Mutating a minibinder against Schistocerca proteasome assembly chaperone 4-like

The surface this binder covers on Schistocerca proteasome assembly chaperone 4-like is a patch of beta strands, rich in leucines and aromatic residues and bordered by loops. The 66-residue minibinder meets it mainly through its second and third helices. All the structures and binding effects described here are computed, not measured.

Target sequence: MTSSVQTVTEVEPSVELLSFQEVLCEKLIIYQVLRLQDSIFIWIGSSENPAMEDLSLAIQTQYSDKPMETRILGVGNEDNSTTLANHIARKINQPAYVSMNVPFDRLLFPAIEKRLFEEIKQCPKKFNL

Starting binder sequence: SVKAIVDKYFGSDGPNAIILRRFLAEYEGRKGKISESEKQEIVDFFRPMMSDEEVEKLRAVLNALN

Predicted structure:
């Protein structure tokens, strides 16, 4: 039986905030990504209505090809946050909480998702990759 | 408990209480205290979403978890 020859000396897993923004479809879109030890929380909003009135969770499990999804907050009339949470959870293989607080716009949502995935590619460790 | 602490400062029914209970469940049973730098990161995450009064309640919640 072997155990580590030293105590764990790495930096304690911490909460880490990644903030960035982009003008998409002529709107300033703000991303707040909070990396936790075992999950990711992502808030997406505009400067015009900085609220959190929507929250979805998706969890990739070993028992299904698609994540389990649930709406935690919001009326469910438009499920952009659930869709995005699903896509993020599949990518990072961890629970993904997504709050999307921008008005529905058929062109804006794909742009929002594309920009977020570009950031994941550039900074994978900020997303627990 | 995380639920009791959040409910004390935010009530039980508002969106902030619902979100914070779910978010802070990560800290349920955690050994060790939330560092001051971790508290600040959490506050900064929520700041665009909260009034100044709500931010101060969030700080109180985080301190009470320690």
């Amino acid at each position: 039986m072997t155990s580590s020859v030293q105590t764990v000396t790495e930096v304690e897993p911490s909460v880490e905030l990644l903030s960035f923004q982009e003008v998409l479809c002529e709107k300033l879109i703000i991303y707040q990504v909070l990396r936790l030890q075992d999950s990711i929380f992502i808030w997406i909003g505009s400067s015009e209505n900085p609220a959190m009135e929507d929250l979805s969770l998706a969890i990739q499990t070993q028992y299904s090809d698609k994540p389990m999804e649930t709406r935690i907050l919001g009326v469910g009339n438009e499920d952009n946050s659930t869709t995005l949470a699903n896509h993020i959870a599949r990518k990072i293989n961890q629970p993904a909480y997504v709050s999307m607080n921008v008005p529905f716009d058929r062109l804006l949502f794909p742009a929002i998702e594309k920009r977020l995935f570009e950031e994941i590619k550039q900074c994978p460790k900020k997303f627990n990759l | 408990s995380v639920k009791a602490i959040v409910d004390k400062y935010f009530g039980s029914d508002g969106p902030n209480a619902i979100i914070l209970r779910r978010f802070l469940a990560e800290y349920e049973g955690r050994k060790g205290k939330i560092s001051e730098s971790e508290k600040q990161e959490i506050v900064d995450f929520f700041r665009p979403m909260m009034s100044d009064e709500e931010v101060e309640k969030l700080r109180a919640v985080l301190n009470a978890l320690n």

Every mutation is in the binder. Each variant is built on and compared with the baseline, meaning the best design so far, initially the starting sequence.

The first variant is E26D/F45L/M49L. Binder Glu26 touches target Leu36 and hydrogen-bonds to Ser39, Phe45 lies across target strand residues including Leu17, Leu34 and Phe41, and Met49 meets target Trp43 and Met52. Predicted binding after these mutations is far weaker. No reliable bound arrangement emerges. Lost hydrophobic coverage is a reasonable suspect, but the three changes cannot be separated here.

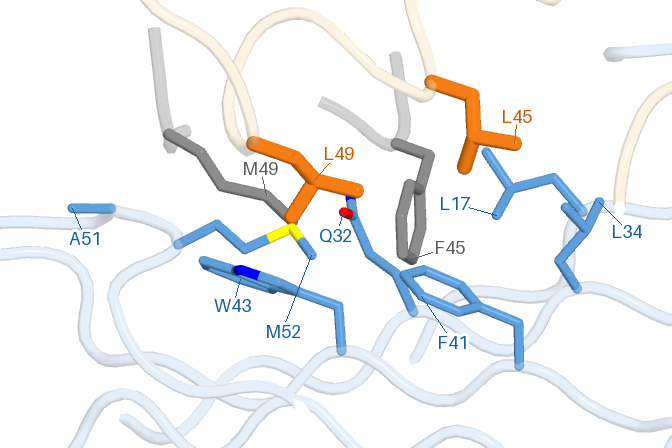
F45L and M49L near target Leu17, Leu34, Phe41, Trp43 and Met52, with old side chains gray, new ones orange and target residues blue. These views use one predicted model apiece and draw its polar contacts as dashes; a bond that most other predictions lack is treated as absent in the text.

R22K changes a helix 2 arginine that rests against target Ile72 and Tyr97. The binder carrying it is predicted to underperform the baseline. Lysine keeps the Ile72 contact but loses Tyr97. Since the charge is unchanged, arginine's reach or its flat guanidinium group probably matters.

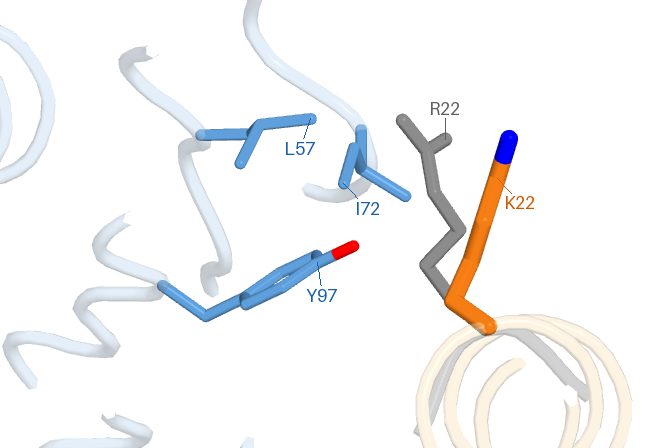
R22K beside target Leu57, Ile72 and Tyr97.

E26V/F45R/M49F replaces the glutamate beside target Leu36, the ring on the target's strands and the methionine against target Trp43 and Met52. Computed affinity turns out far lower. The binder cannot be placed with confidence. Burying arginine among nonpolar residues would be expected to cost a lot, although the other two mutations may contribute.

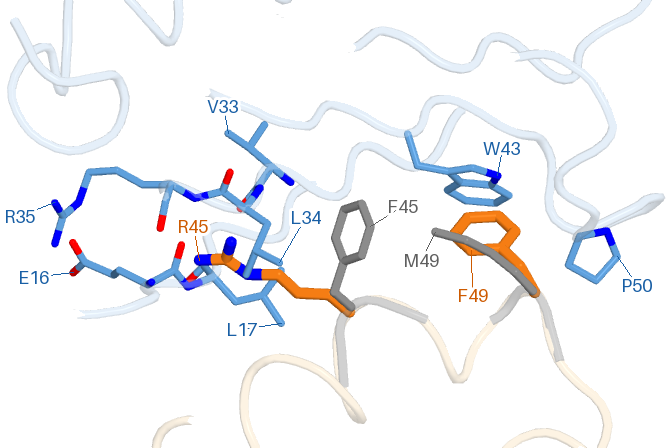
F45R and M49F laid onto the earlier design's pose, near target Leu17, Leu34, Arg35 and Trp43.

I19R alters a helix 2 isoleucine that contacts target Met52, Leu55 and Leu73. This variant loses a great deal of predicted affinity. There is no dependable pose to inspect, but the likely trouble is a long, charged side chain having to shed water to enter a greasy site.

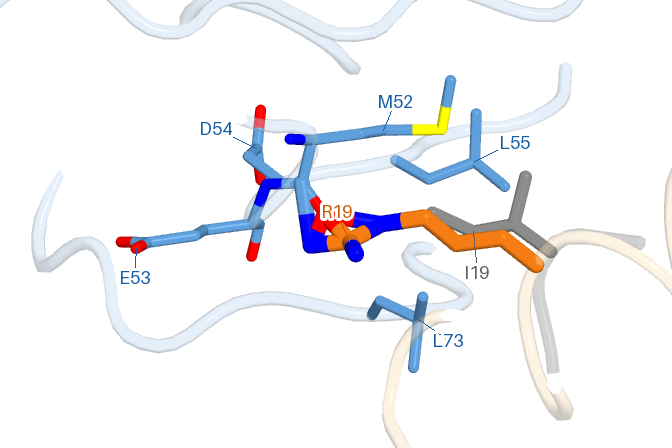
I19R with target Met52, Asp54, Leu55 and Leu73.

E26D alone shortens the glutamate that touches target Leu36, bonds to Ser39 and sits near the like-charged Asp38. With it in place, the binder is expected to bind about the same, and the baseline stays. Aspartate only grazes Leu36 and lacks the hydrogen bond, so those contacts seem to offer little net benefit. This also points to F45L, M49L or both as the problem in the first variant.

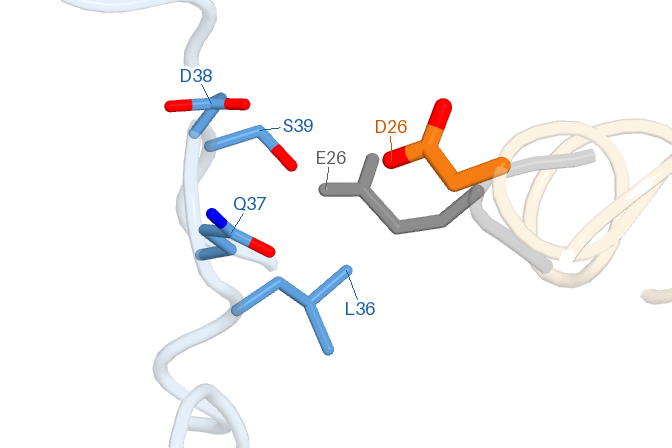
E26D beside target Leu36, Gln37, Asp38 and Ser39.

I19H/R22Y/E41G changes the isoleucine at target Met52 and Leu55, the arginine at target Ile72 and Tyr97, and a helix 3 glutamate that touches target Val15 and bonds to the Leu17 backbone. Modelled binding suffers. Binder His19 finds hydrogen bonds to target Ser99 and the Asp54 backbone, Tyr22 keeps arginine's partners, and Gly41 makes little contact. The new bonds may not repay burying a polar ring, and glycine may loosen the helix, but neither effect is isolated.

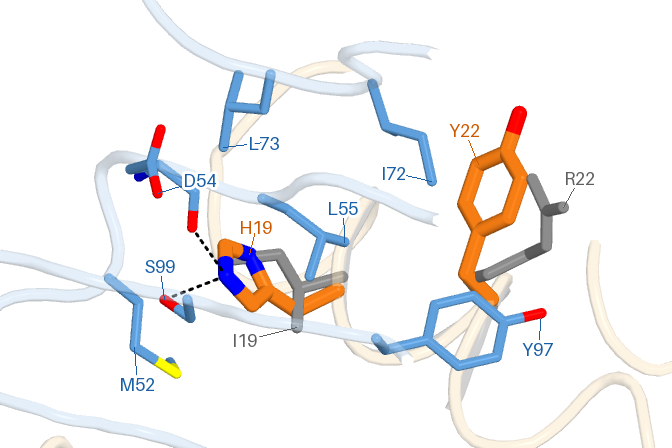
I19H and R22Y among target Met52, Asp54, Leu55, Ile72, Tyr97 and Ser99.

F45W enlarges the helix 3 ring that covers target Leu17, Gln32, Val33, Leu34, Phe41 and Trp43. Predicted binding after F45W is stronger, and this becomes the baseline. Tryptophan keeps all those partners except Trp43 and adds a hydrogen bond to the target's Leu18 backbone. The pose also shifts, bringing binder Ile19 onto target Phe41 and binder Arg22 to target Ser39. The gain could come from the new bond, the reseating or both.

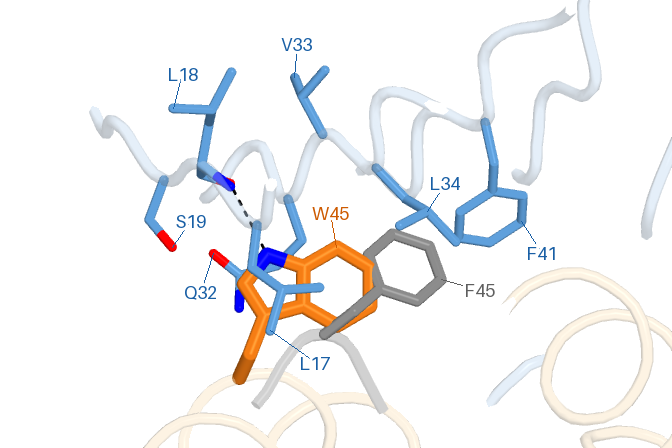
F45W with target Leu17, Leu18, Gln32, Leu34 and Phe41.

I19L swaps in an isomer of the isoleucine that now contacts target Phe41, Met52 and Leu55. The resulting binder falls short of the baseline in predicted binding. Of those partners, leucine keeps only Phe41. The site apparently reads shape as well as hydrophobicity, and isoleucine's branching fits it better.

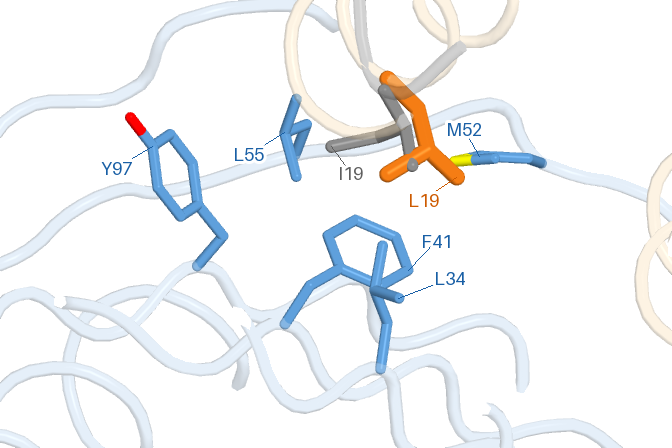
I19L near target Phe41, Met52, Leu55 and Tyr97.

P15A replaces a proline early in helix 2 that only brushes target Met52 and Leu73. Computed affinity comes out higher, so P15A joins F45W in the baseline. Alanine settles against target Met52 and Leu55. Removing the proline ring plausibly lets this end of the helix sit more snugly.

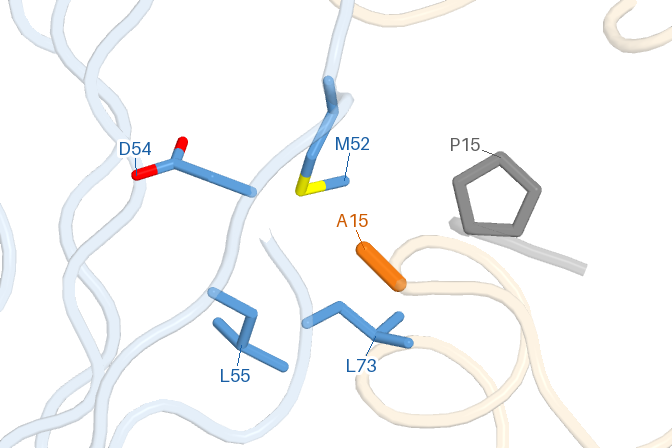
P15A beside target Met52, Asp54, Leu55 and Leu73.

G14S/F23L/W45F changes a loop glycine at the fringe of target Leu73, a phenylalanine against target Val15, Leu17 and Leu34, and the tryptophan bonded to the target's Leu18 backbone. The variant gains predicted affinity and becomes the baseline, keeping P15A while undoing F45W.

Binder Ser14 remains peripheral, Leu23 holds target Val15 and Leu34, and Phe45 keeps the strand contacts without the Leu18 bond. Binder Glu26 and Tyr27 now reach target Pro13, and binder Arg30 reaches target Glu12. This wider grip on the target's N-terminal loop may explain the gain, though no single mutation can claim it.

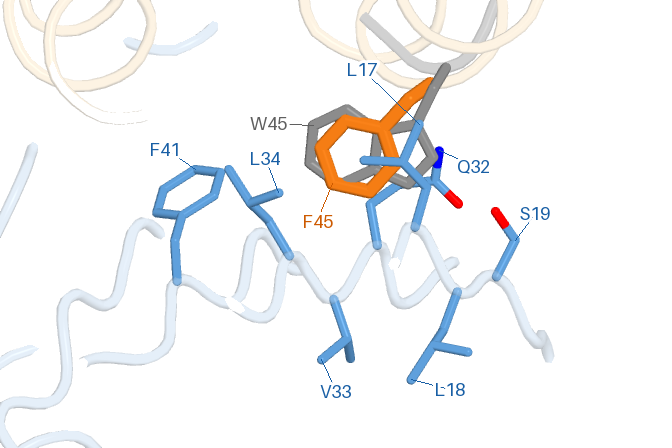
W45F with target Leu17, Leu18, Gln32, Leu34 and Phe41.

R22Y/K31R/M50K replaces the arginine that bonds to target Ser39 and leans on Tyr97, plus two loop residues that skim target Glu10 and Pro50/Ala51, respectively. With these in place, the binder is expected to bind far worse. Tyrosine contacts target Ile72 and Tyr97 without the Ser39 bond, and neither new loop residue holds a steady contact. The pose shifts, taking binder Ala15 off target Met52 and Leu55, and binder Ile18 off Leu55. That displacement of helix 2 may be part of the cost.

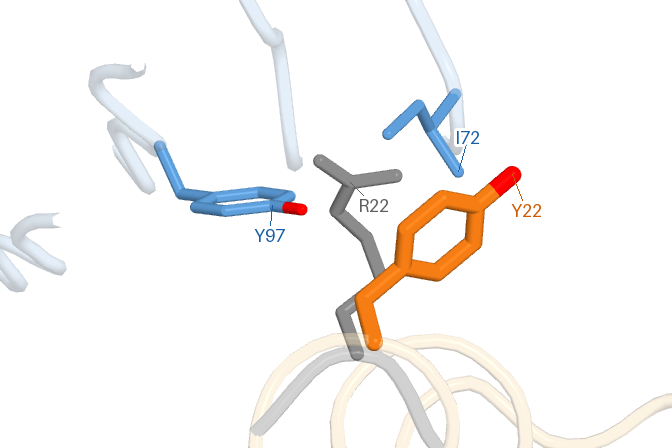
R22Y near target Ile72 and Tyr97, with the old binder laid onto the new pose.

E41K reverses the charge of a glutamate that now has only glancing contact with target Leu17. Predicted binding suffers. Locally the lysine looks attractive, touching target Val15 and Leu17, bonding to the Val15 backbone and forming a salt bridge with Glu16. However, the binder shifts and its Ala15 and Ile18 again leave target Leu55, so the local gains seem to be outweighed elsewhere.

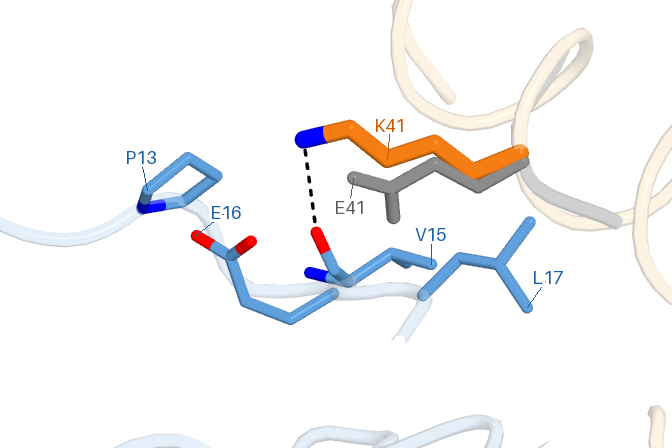
E41K near target Val15, Glu16 and Leu17, with the old binder laid onto the new pose.

A15F puts a large ring where alanine meets target Met52 and Leu55. Modelled binding after A15F is weaker. Phenylalanine reaches target Trp43, Leu55 and Ser99, and its backbone bonds to Glu53, but binder Ile19 loses target Leu55 and Tyr97. The ring probably gains its contacts at its neighbour's expense.

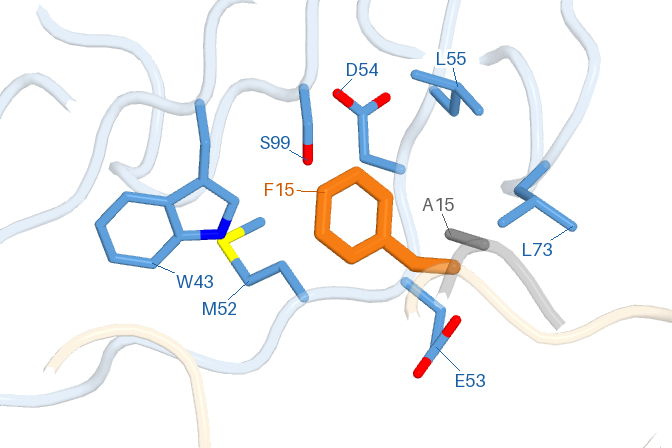
A15F among target Trp43, Met52, Glu53, Leu55 and Ser99.

R30A trims a loop arginine that lies against target Glu12 and Pro13, forms a salt bridge with Glu12 and pairs backbone to backbone with Val11. This binder is predicted to underperform the baseline. Alanine makes no lasting target contact, and the pose shifts with the same losses at target Leu55. The arginine likely acts as a tether that helps orient the whole binder.

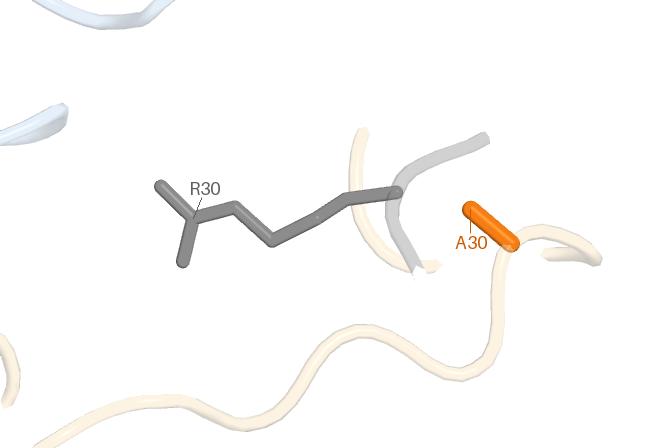
R30A with the old binder laid onto the new pose and no target residue close enough to draw.

E26Q removes the charge from a residue that touches target Pro13, Val15 and Leu36 and bonds to the Gln37 backbone. Computed affinity is essentially unchanged, so the baseline keeps glutamate. Glutamine bonds to the backbones of target Ser14 and Gln37, while binder Arg30 loses its salt bridge to target Glu12. The gain and loss may roughly cancel.

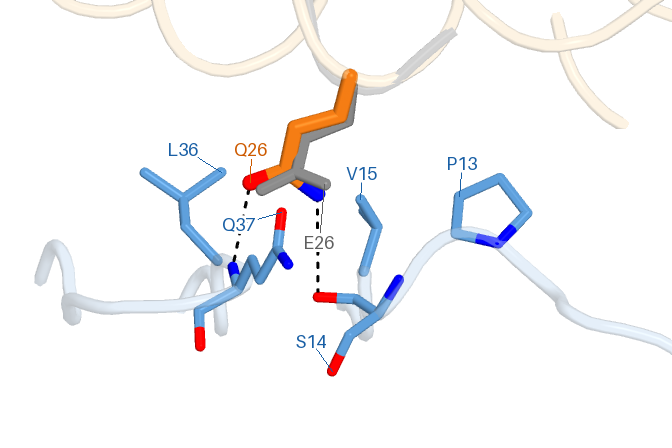
E26Q with target Pro13, Ser14, Val15, Leu36 and Gln37.

E41L puts a hydrophobic residue in place of the glutamate at the edge of target Leu17. The variant loses much of its predicted affinity. Leucine contacts target Val15, and the binder shifts much as it does with lysine here. Glutamate may favor the baseline's orientation indirectly, but the contacts do not explain the size of this drop.

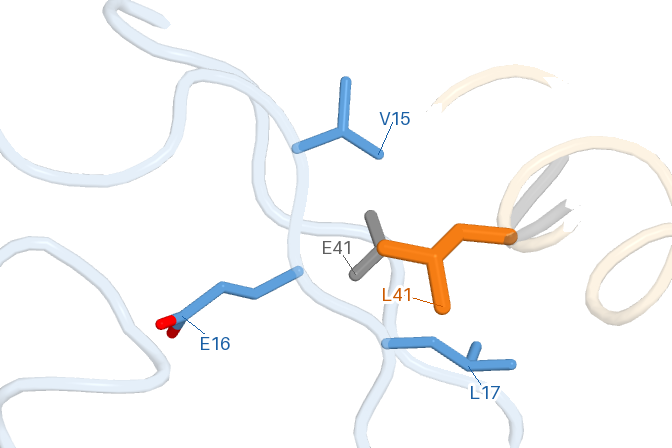
E41L near target Val15, Glu16 and Leu17, with the old binder laid onto the new pose.

R22K returns on the current baseline, where the arginine bonds to target Ser39 and rests on Tyr97. With lysine in place, the binder is expected to bind worse. Lysine touches target Ile72 and Tyr97 but lacks the Ser39 bond, and binder Glu26 and Tyr27 lose target Pro13. In both backgrounds, then, positive charge alone seems unable to replace arginine's geometry.

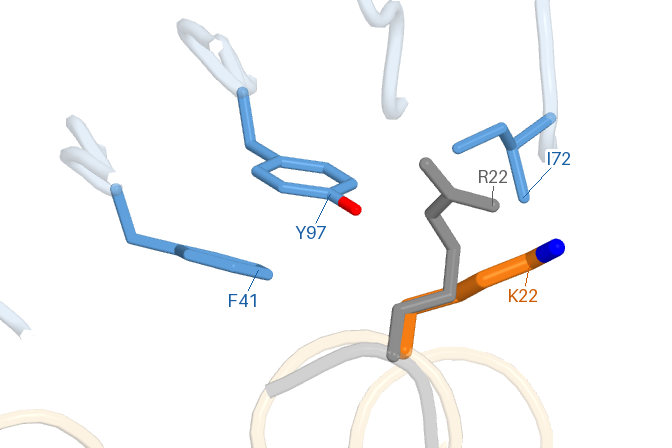
R22K near target Phe41, Ile72 and Tyr97, with the old binder laid onto the new pose.

A15I/R22S/S51V changes the alanine on target Met52 and Leu55, the same arginine, and a loop serine that skims target Pro50. Here modelled binding suffers. Binder Ile15 spreads over target Met52 through Leu55 and Leu73, while binder Ser22 and Val51 make only faint contact. Losing arginine fits the other results at position 22, though bulk at 15 could also matter, since binder Ile19 loses target Tyr97 as it does with A15F.

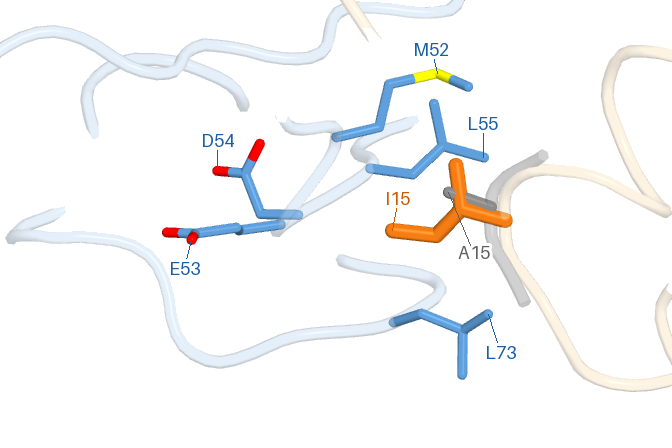
A15I beside target Met52, Glu53, Asp54, Leu55 and Leu73.

I18W/E26L/F45I alters the isoleucine on target Leu55 and Leu73, the glutamate bonded to target Gln37, and the ring across the target's strands. Predicted binding after these mutations is far weaker. No trustworthy pose results. Crowding at 18, a lost hydrogen bond at 26 and the missing ring at 45 are all possible causes.

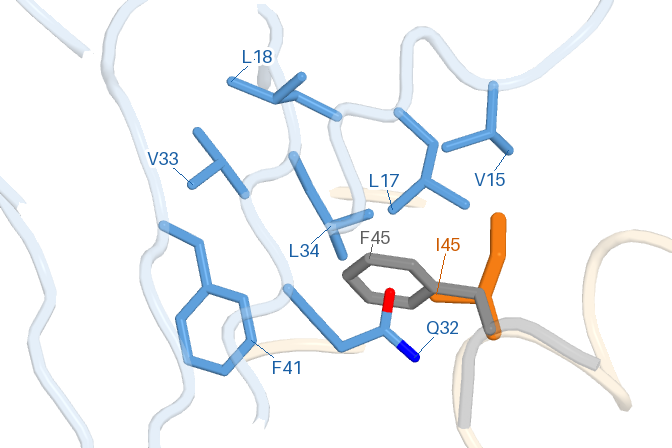
F45I with target Leu17, Gln32, Val33, Leu34 and Phe41.

The best design overall is the starting binder with G14S/P15A/F23L. It is predicted to bind far better than the start, and its interface is modelled with confidence.

Final binder sequence: SVKAIVDKYFGSDSANAIILRRLLAEYEGRKGKISESEKQEIVDFFRPMMSDEEVEKLRAVLNALN

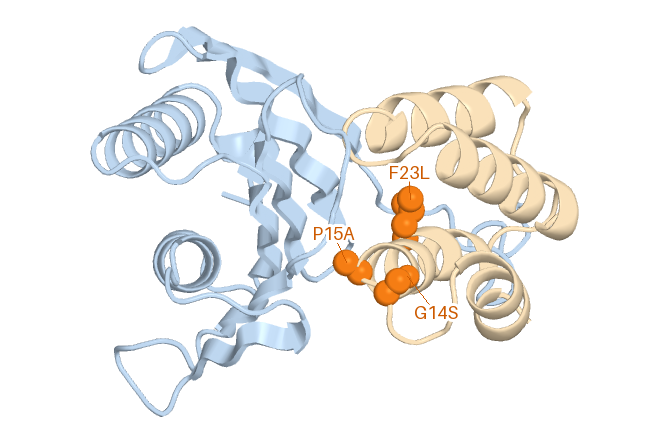
The whole final complex, with the target pale blue, the binder pale orange and the side chains changed by G14S/P15A/F23L as orange spheres.

What the predictions favor on this target is a closely fitted hydrophobic centre. Binder position 45 suits an aromatic ring, phenylalanine or tryptophan, over target Leu17, Leu34 and Phe41, with binder Pro48 and Met49 covering the area around target Trp43. Every variant lacking that ring or Met49 fares far worse, though always alongside other mutations. On helix 2, the preference is for a small alanine at 15 and isoleucine at 19, which join binder Ile18 around target Leu55. Binder Leu23 and Ser14 belong to the best combination, but their separate worth is unknown.

At the rim, the predictions favor arginine at 22 for target Ser39 and Tyr97, arginine at 30 for the target's Glu12 loop, and glutamate at 41 despite its sparse contacts. Position 26 tolerates the similar polar residues tried there. The things to avoid are charge in the hydrophobic centre, bulk at 15, and mutations that add local contacts while drawing helix 2 away from target Leu55.